# Shaping a minibinder against a DUF4251 protein

A lone tyrosine stands on a helix at this binding site, near strands that mix hydrophobic side chains with lysines and small polar groups. The target is a DUF4251 domain-containing protein from Bergeyella zoohelcum, and its partner is a 66-residue minibinder.

Target sequence: MKKIFFVLIFGLSLGAKAQYGTLLRTLERLEKRRGLVQSPIDIQWDGRKFIHIQVSPEGIVEKKILSFDKDKVTLMEVYDDEKNGKITTNLFHGDFVFTRKNILNVRMTYMEKKQMNIPQSLTFLLNQQDDVYYLIESVSKQKWIDQEAITRKNKSKNKK

Starting binder: MKYDKLYKLSLEELKKLEKEVKSRIDAKSNEPFYIPGFEPVPPEDLENLRSYVANTIAFKELEEAQ

Predicted starting complex, target first:
Amino acid sequence: MKKIFFVLIFGLSLGAKAQYGTLLRTLERLEKRRGLVQSPIDIQWDGRKFIHIQVSPEGIVEKKILSFDKDKVTLMEVYDDEKNGKITTNLFHGDFVFTRKNILNVRMTYMEKKQMNIPQSLTFLLNQQDDVYYLIESVSKQKWIDQEAITRKNKSKNKK
Amino acid sequence: MKYDKLYKLSLEELKKLEKEVKSRIDAKSNEPFYIPGFEPVPPEDLENLRSYVANTIAFKELEEAQ
Repeated sequence: MKKIFFVLIFGLSLGAKAQYGTLLRTLERLEKRRGLVQSPIDIQWDGRKFIHIQVSPEGIVEKKILSFDKDKVTLMEVYDDEKNGKITTNLFHGDFVFTRKNILNVRMTYMEKKQMNIPQSLTFLLNQQDDVYYLIESVSKQKWIDQEAITRKNKSKNKK
Repeated sequence: MKYDKLYKLSLEELKKLEKEVKSRIDAKSNEPFYIPGFEPVPPEDLENLRSYVANTIAFKELEEAQ
């Protein structure tokens, strides 16, 4: 019985990996190069977006995006349960500050239009590897990748 | 939540919608904003809708780049 459930979960994970193959391969490459010395990072934050995607053990595709607009940040969460044909979304609004050039603190104060009783705080380390910006969330250790690094991959093929 | 169905729109539909929402916000109209298949969107919700649309566009662009 356990082997049957394991195969089903594994099959769903393979489908999501095929759909997001470029993103997952980029994250794997970045993990293999951790431990390289990081230089100071000068990034344009206005208009920048960072994306995290993973598949839960139940086969739900969890998609998250941080979007920066001037002095404000939004977090959108998408939970895509293809098995049941259900999509659920959440949108948070907040602000952000840097402790140093590479430590980002995000504070979500609104969910949809409702002020949150207890704001949600997230802390990230900003990194750069091979011209790819990414964030490492301090608690979960999840990596969030610059959307431009993925959407420009086809364009970068033509550099050389 | 309220705009879960936005994710089912195509990238082209979402980009058109983003332009329309931005225009309505800039016009400062007090009339409800209408999207086929959705309940009328009150003017006080337009900034929230804009954020939803912009972020959904970003996910769709990522998916097309794969």

All structures and binding effects here are predictions, and experiments might show otherwise. Each trial makes one mutation in the baseline, meaning the best design so far.

## Helix 1 at the edge of the site

With K8Q, the binder likely ranks below the baseline. Binder Lys8 only grazes target Gly85 and Ile87, and glutamine finds no lasting partner. Nearby, binder Tyr7 loses its hydrogen bond and packing with target Lys63, so the cost may be indirect. Lys8 stays.

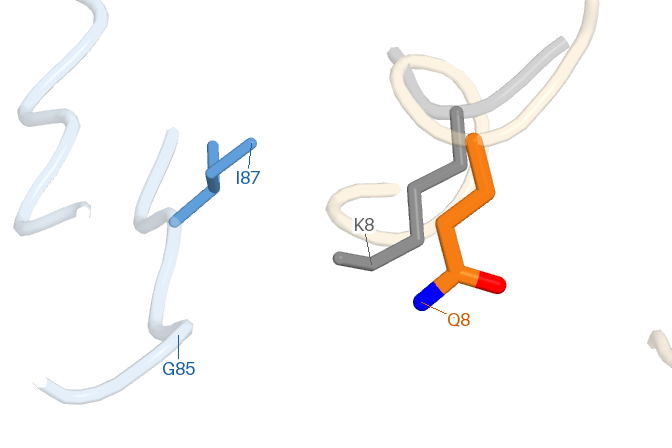
K8Q beside target Gly85 and Ile87, with the old side chain gray, the new one orange and target residues blue. Only one of the repeated predictions is pictured each time, with dashes for its possible hydrogen bonds; only those that persist from model to model count as bonds in the text.

## The hydrophobic face of helix 3

The next trial models L62V, which appears to enhance binding greatly. Binder Leu62 lies against target Tyr20, Leu23, Ile51 and Ile150, whereas valine keeps only Ile51. However, binder Glu61 gains a hydrogen bond to target Gln147, and binder Tyr52 settles against target Thr89. The smaller side chain may let the helix seat better. Val62 enters the baseline.

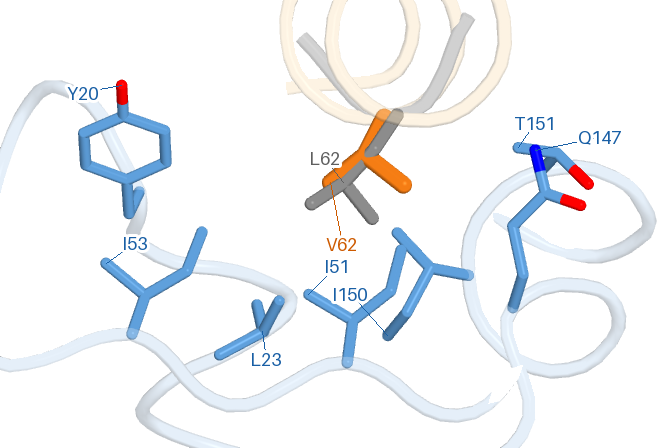
L62V among target Tyr20, Leu23, Ile51 and Ile150.

For V62M, predicted binding goes down. Methionine reaches beyond target Ile51 to Tyr20, Ile53 and Ile150, but binder Tyr52 loses its packing with target Thr89. Extra reach here may disturb the fit farther along the helix, and valine is retained.

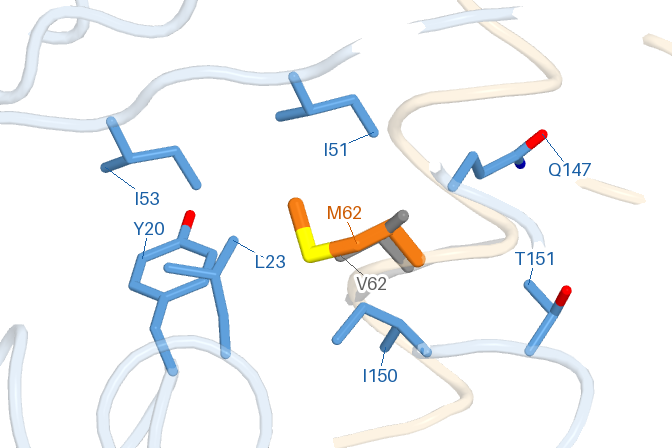
V62M among target Tyr20, Ile51, Ile53 and Ile150.

With F59N, the design is expected to fall far below the baseline. Binder Phe59 covers target Ile51, Lys63, Lys64, Ile65, Met76 and Val78, while asparagine meets only Lys63 and Ile65. A polar amide with no hydrogen-bond partner probably suits this greasy surface poorly.

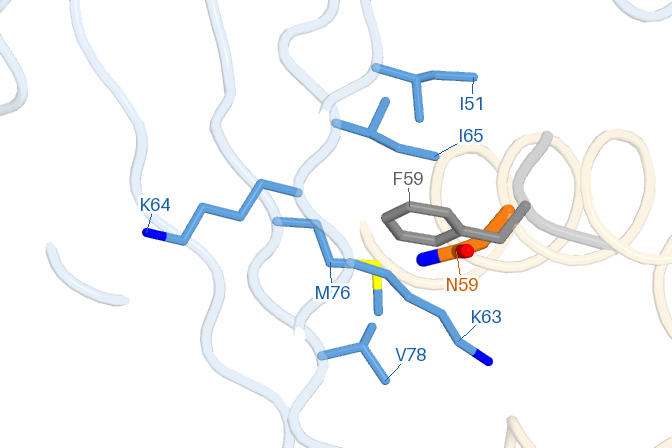
F59N against target Ile51, Lys63, Ile65, Met76 and Val78.

## The binder's C-terminal tip

Modeled next is Q66T, and it appears to impair binding severely. Binder Gln66 rests against target Gln19, Tyr20 and Thr22 and hydrogen-bonds to the backbone of Gly21, Thr22 and Leu23. Threonine touches only target Gly15, and binder Glu63 also loses its hold on target Tyr20. Threonine seems too short to replace the amide.

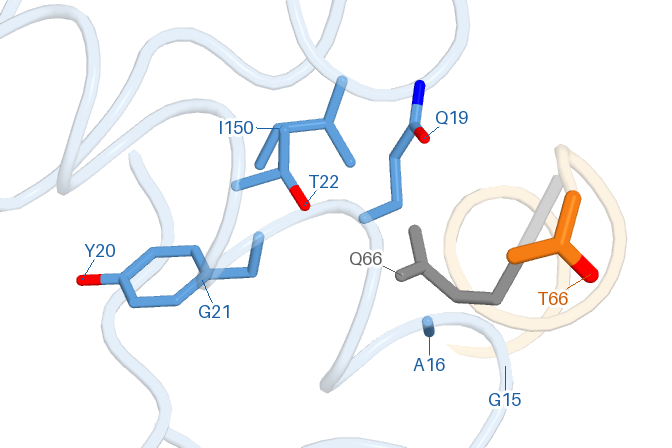
Q66T near target Gly15, Gln19, Tyr20 and Thr22.

For Q66A, computed binding drops sharply. Alanine keeps contact with target Gln19, but the hydrogen bonds vanish, and a new contact between binder Val62 and target Ile150 does not compensate. Both replacements suggest that the tip benefits from a long polar side chain. Gln66 stays.

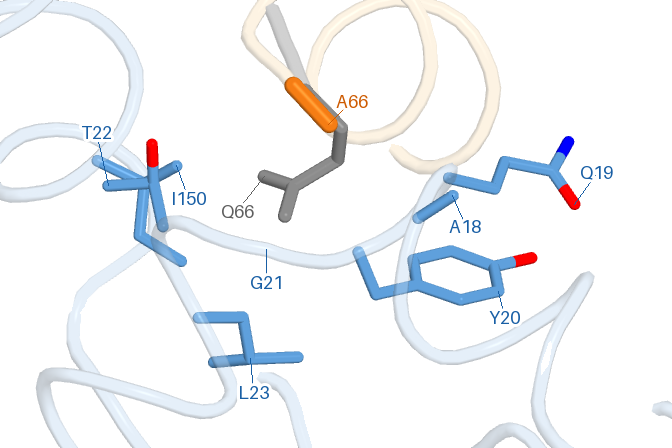
Q66A near target Gln19, Tyr20, Gly21, Thr22 and Leu23.

## The acidic side chains of helix 3

With E61H, the binder likely ranks far below the baseline. Binder Glu61 accepts a hydrogen bond from target Gln147, while histidine merely brushes Gln147 and Thr151. Binder Ala65 also loses contact with target Ile150. The ring presumably cannot match the geometry of a flexible carboxylate.

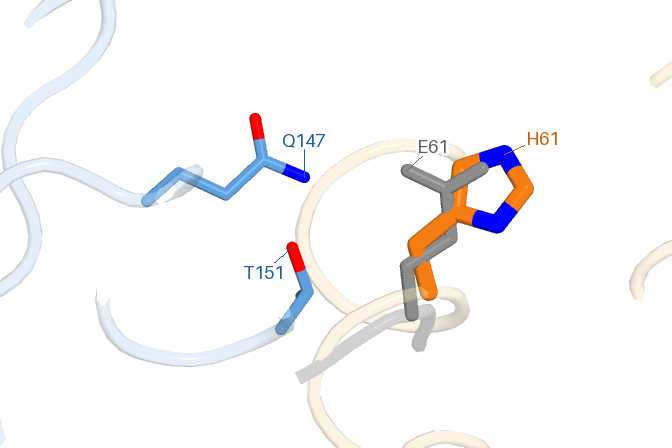
E61H beside target Gln147 and Thr151.

In the model, D45Y appears to leave binding about the same. Binder Asp45 forms a salt bridge with Lys113 in a target loop. Tyrosine keeps the packing but gives up the charge pair, and binder Asn48 loses its hydrogen bond to target His93. Such polar links may add little when water competes for them. The baseline keeps Asp45.

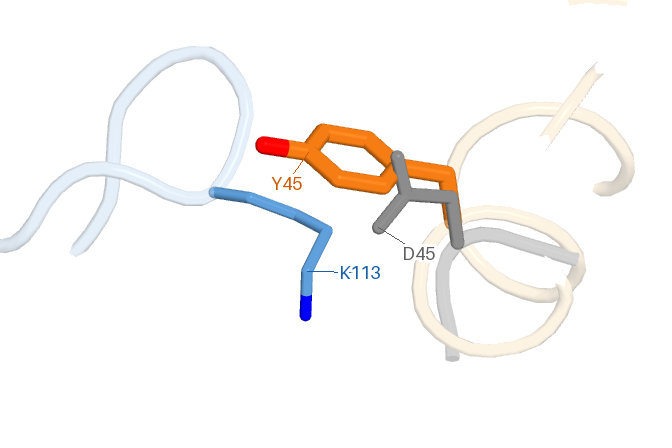
D45Y beside target Lys113.

For E63D, predicted binding goes up. Like glutamate, binder Asp63 hydrogen-bonds to target Tyr20 and pairs with target Lys63, though it no longer lies against the tyrosine. Binder Val62 gains target Ile150, while binder Gln66 loses its bonds to the backbone of target Gly21 and Thr22. The shorter acid may hold the same partners with less flexibility to surrender. Asp63 is carried forward.

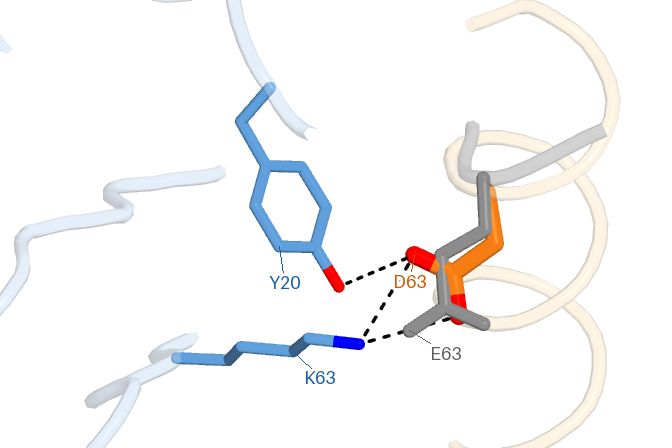
E63D with target Tyr20 and Lys63.

## The patch around target Ile51 and Ile150

With V62L, the design is predicted to rank far below this baseline. Both side chains touch target Ile51 and Ile150. With leucine, however, binder Glu61 loses its hydrogen bond to target Gln147, and binder Ala65 trades contact with target Ile150 for a backbone hydrogen bond to Asn154. This mirrors L62V and suggests that leucine alters how its neighbors sit.

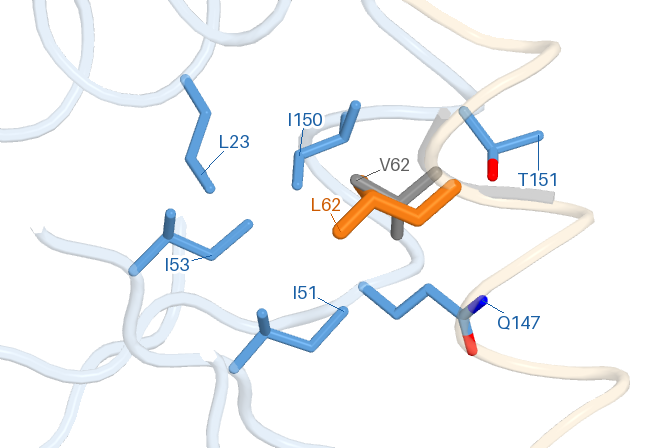
V62L among target Ile51, Gln147 and Ile150.

The following trial models V62W, which appears to weaken binding greatly. Tryptophan adds target Tyr20, Ile53, Ile145 and Gln147 to valine's contacts, but binder Asp63 loses its hydrogen bond to Tyr20. Every larger residue tried here fares worse than valine, which points to limited room. Val62 stays.

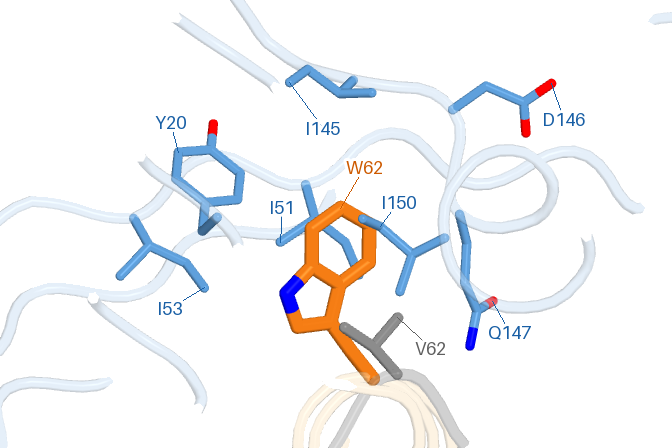
V62W among target Tyr20, Ile51, Ile53, Ile145, Gln147 and Ile150.

## Polar contacts at target Thr89 and Tyr20

For D4H, expected binding falls steeply. Asp4, in binder helix 1, touches target Thr88 and hydrogen-bonds to both the backbone and side chain of Thr89. Histidine only leans on target Ile87, and binder Tyr52 loses its own bond to Thr89. The small carboxylate probably anchors a wider polar network.

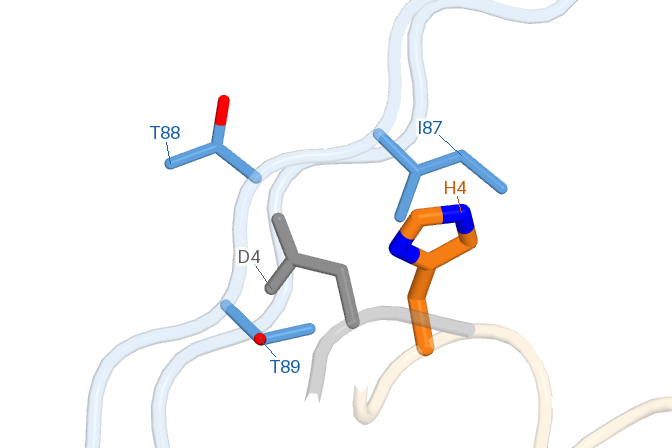
D4H along target Ile87, Thr88 and Thr89.

With D63P, the binder likely lands far beneath the baseline. Proline touches target Lys17 but gives up the Tyr20 hydrogen bond and the Lys63 salt bridge, and binder Val62 leaves target Ile51. Lacking a backbone NH, proline may also distort the end of the helix. Asp63 stays.

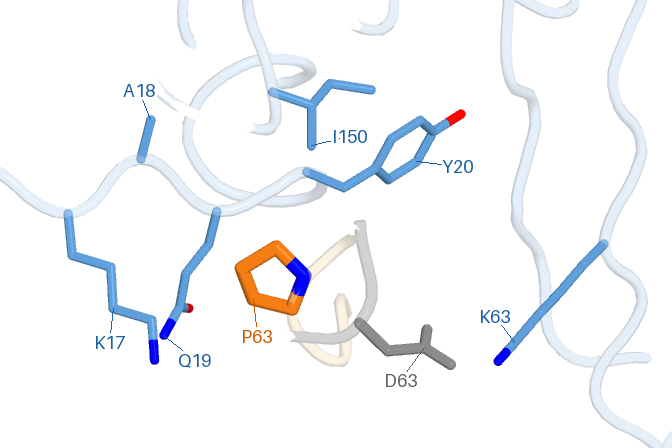
D63P near target Lys17, Tyr20 and Lys63.

## Helix 3 across the target's strands

Modeled here is F59L, and it appears to strengthen binding. Leucine keeps target Lys63 and Ile65 but gives up phenylalanine's contacts with Lys64, Met76 and Val78. The contacts alone do not explain the gain. Asparagine reaches the same partners on an earlier baseline and fares badly, so hydrophobic character or helix preference may matter more than coverage. Leu59 joins the baseline.

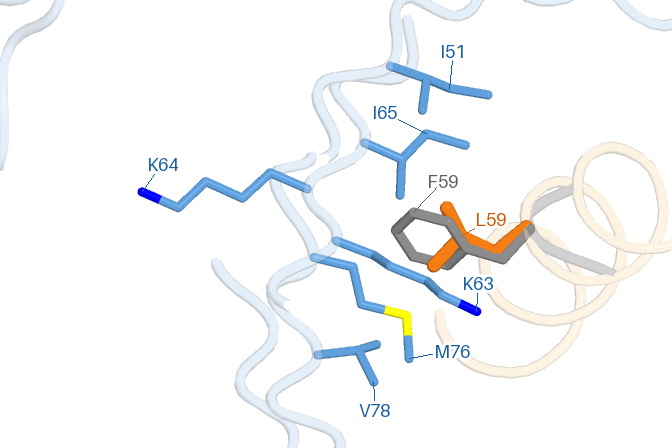
F59L against target Lys63, Lys64, Ile65, Met76 and Val78.

For N55Y, predicted binding goes down markedly. Binder Asn55 sits against target Ile65 and Met76 and hydrogen-bonds to Ser67 and Thr74. Tyrosine spreads as far as target Lys49 and Leu91 but makes neither bond, and binder Arg50 loses its salt bridge to target Asp69. The target's hydroxyl groups seem better matched by a compact amide.

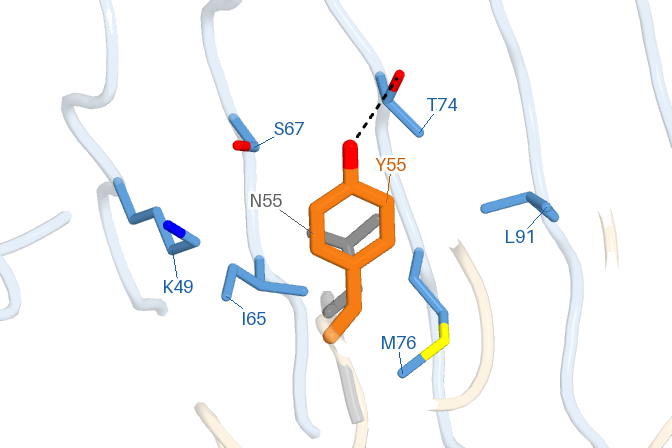
N55Y among target Lys49, Ile65, Ser67, Thr74, Met76 and Leu91.

With R50Y, the binder likely ranks alongside the baseline. The salt bridge from binder Arg50 to target Asp69 disappears, and tyrosine makes no persistent contact. As at position 45, the charge pair seems dispensable. The baseline keeps Arg50.

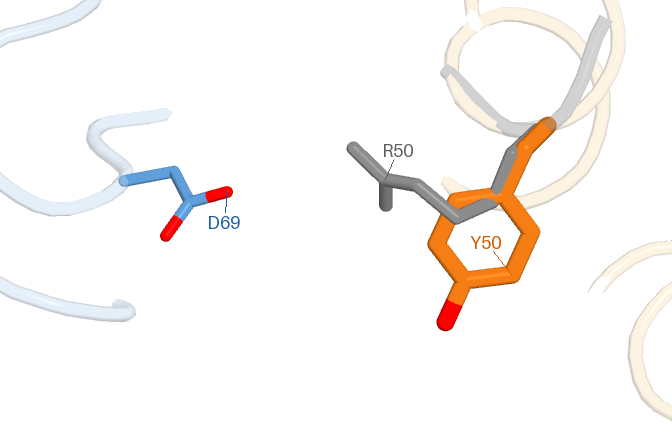
R50Y beside target Asp69.

## The whole interface

The best design carries F59L, L62V and E63D, and it is predicted to bind far better than the starting binder.

Final binder: MKYDKLYKLSLEELKKLEKEVKSRIDAKSNEPFYIPGFEPVPPEDLENLRSYVANTIALKEVDEAQ

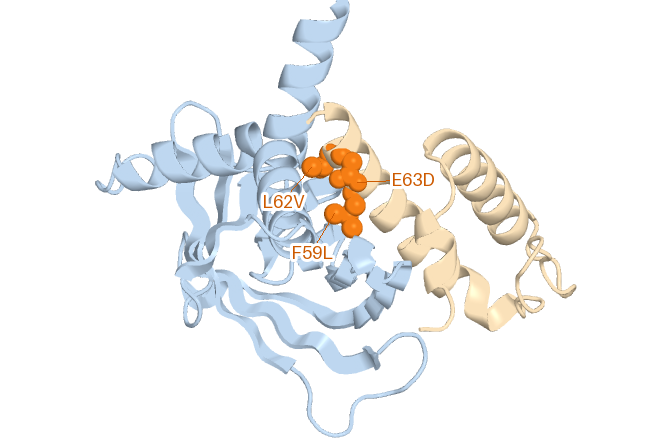
The final complex, with the target pale blue, the binder pale orange and the side chains that differ from the start as orange spheres.

The predictions favor modest hydrophobic side chains on binder helix 3: leucine at 59 against target Lys63 and Ile65, and valine at 62 against target Ile51 and Ile150. Around these, they favor well-matched polar groups. Binder Asp4 pairs with target Thr89, Asn55 with target Ser67 and Thr74, Glu61 with target Gln147, Asp63 with target Tyr20 and Lys63, and Gln66 with the target backbone at Leu23. Lysine is preferred to glutamine at binder position 8, while positions 45 and 50 each tolerate tyrosine.

In the binder, the predictions argue against bulk at 55 or 62, a polar amide at 59, histidine at 4 or 61, proline at 63 and a short side chain at 66. On this target, they reward a side chain's fit and chemistry more than the amount of surface it touches.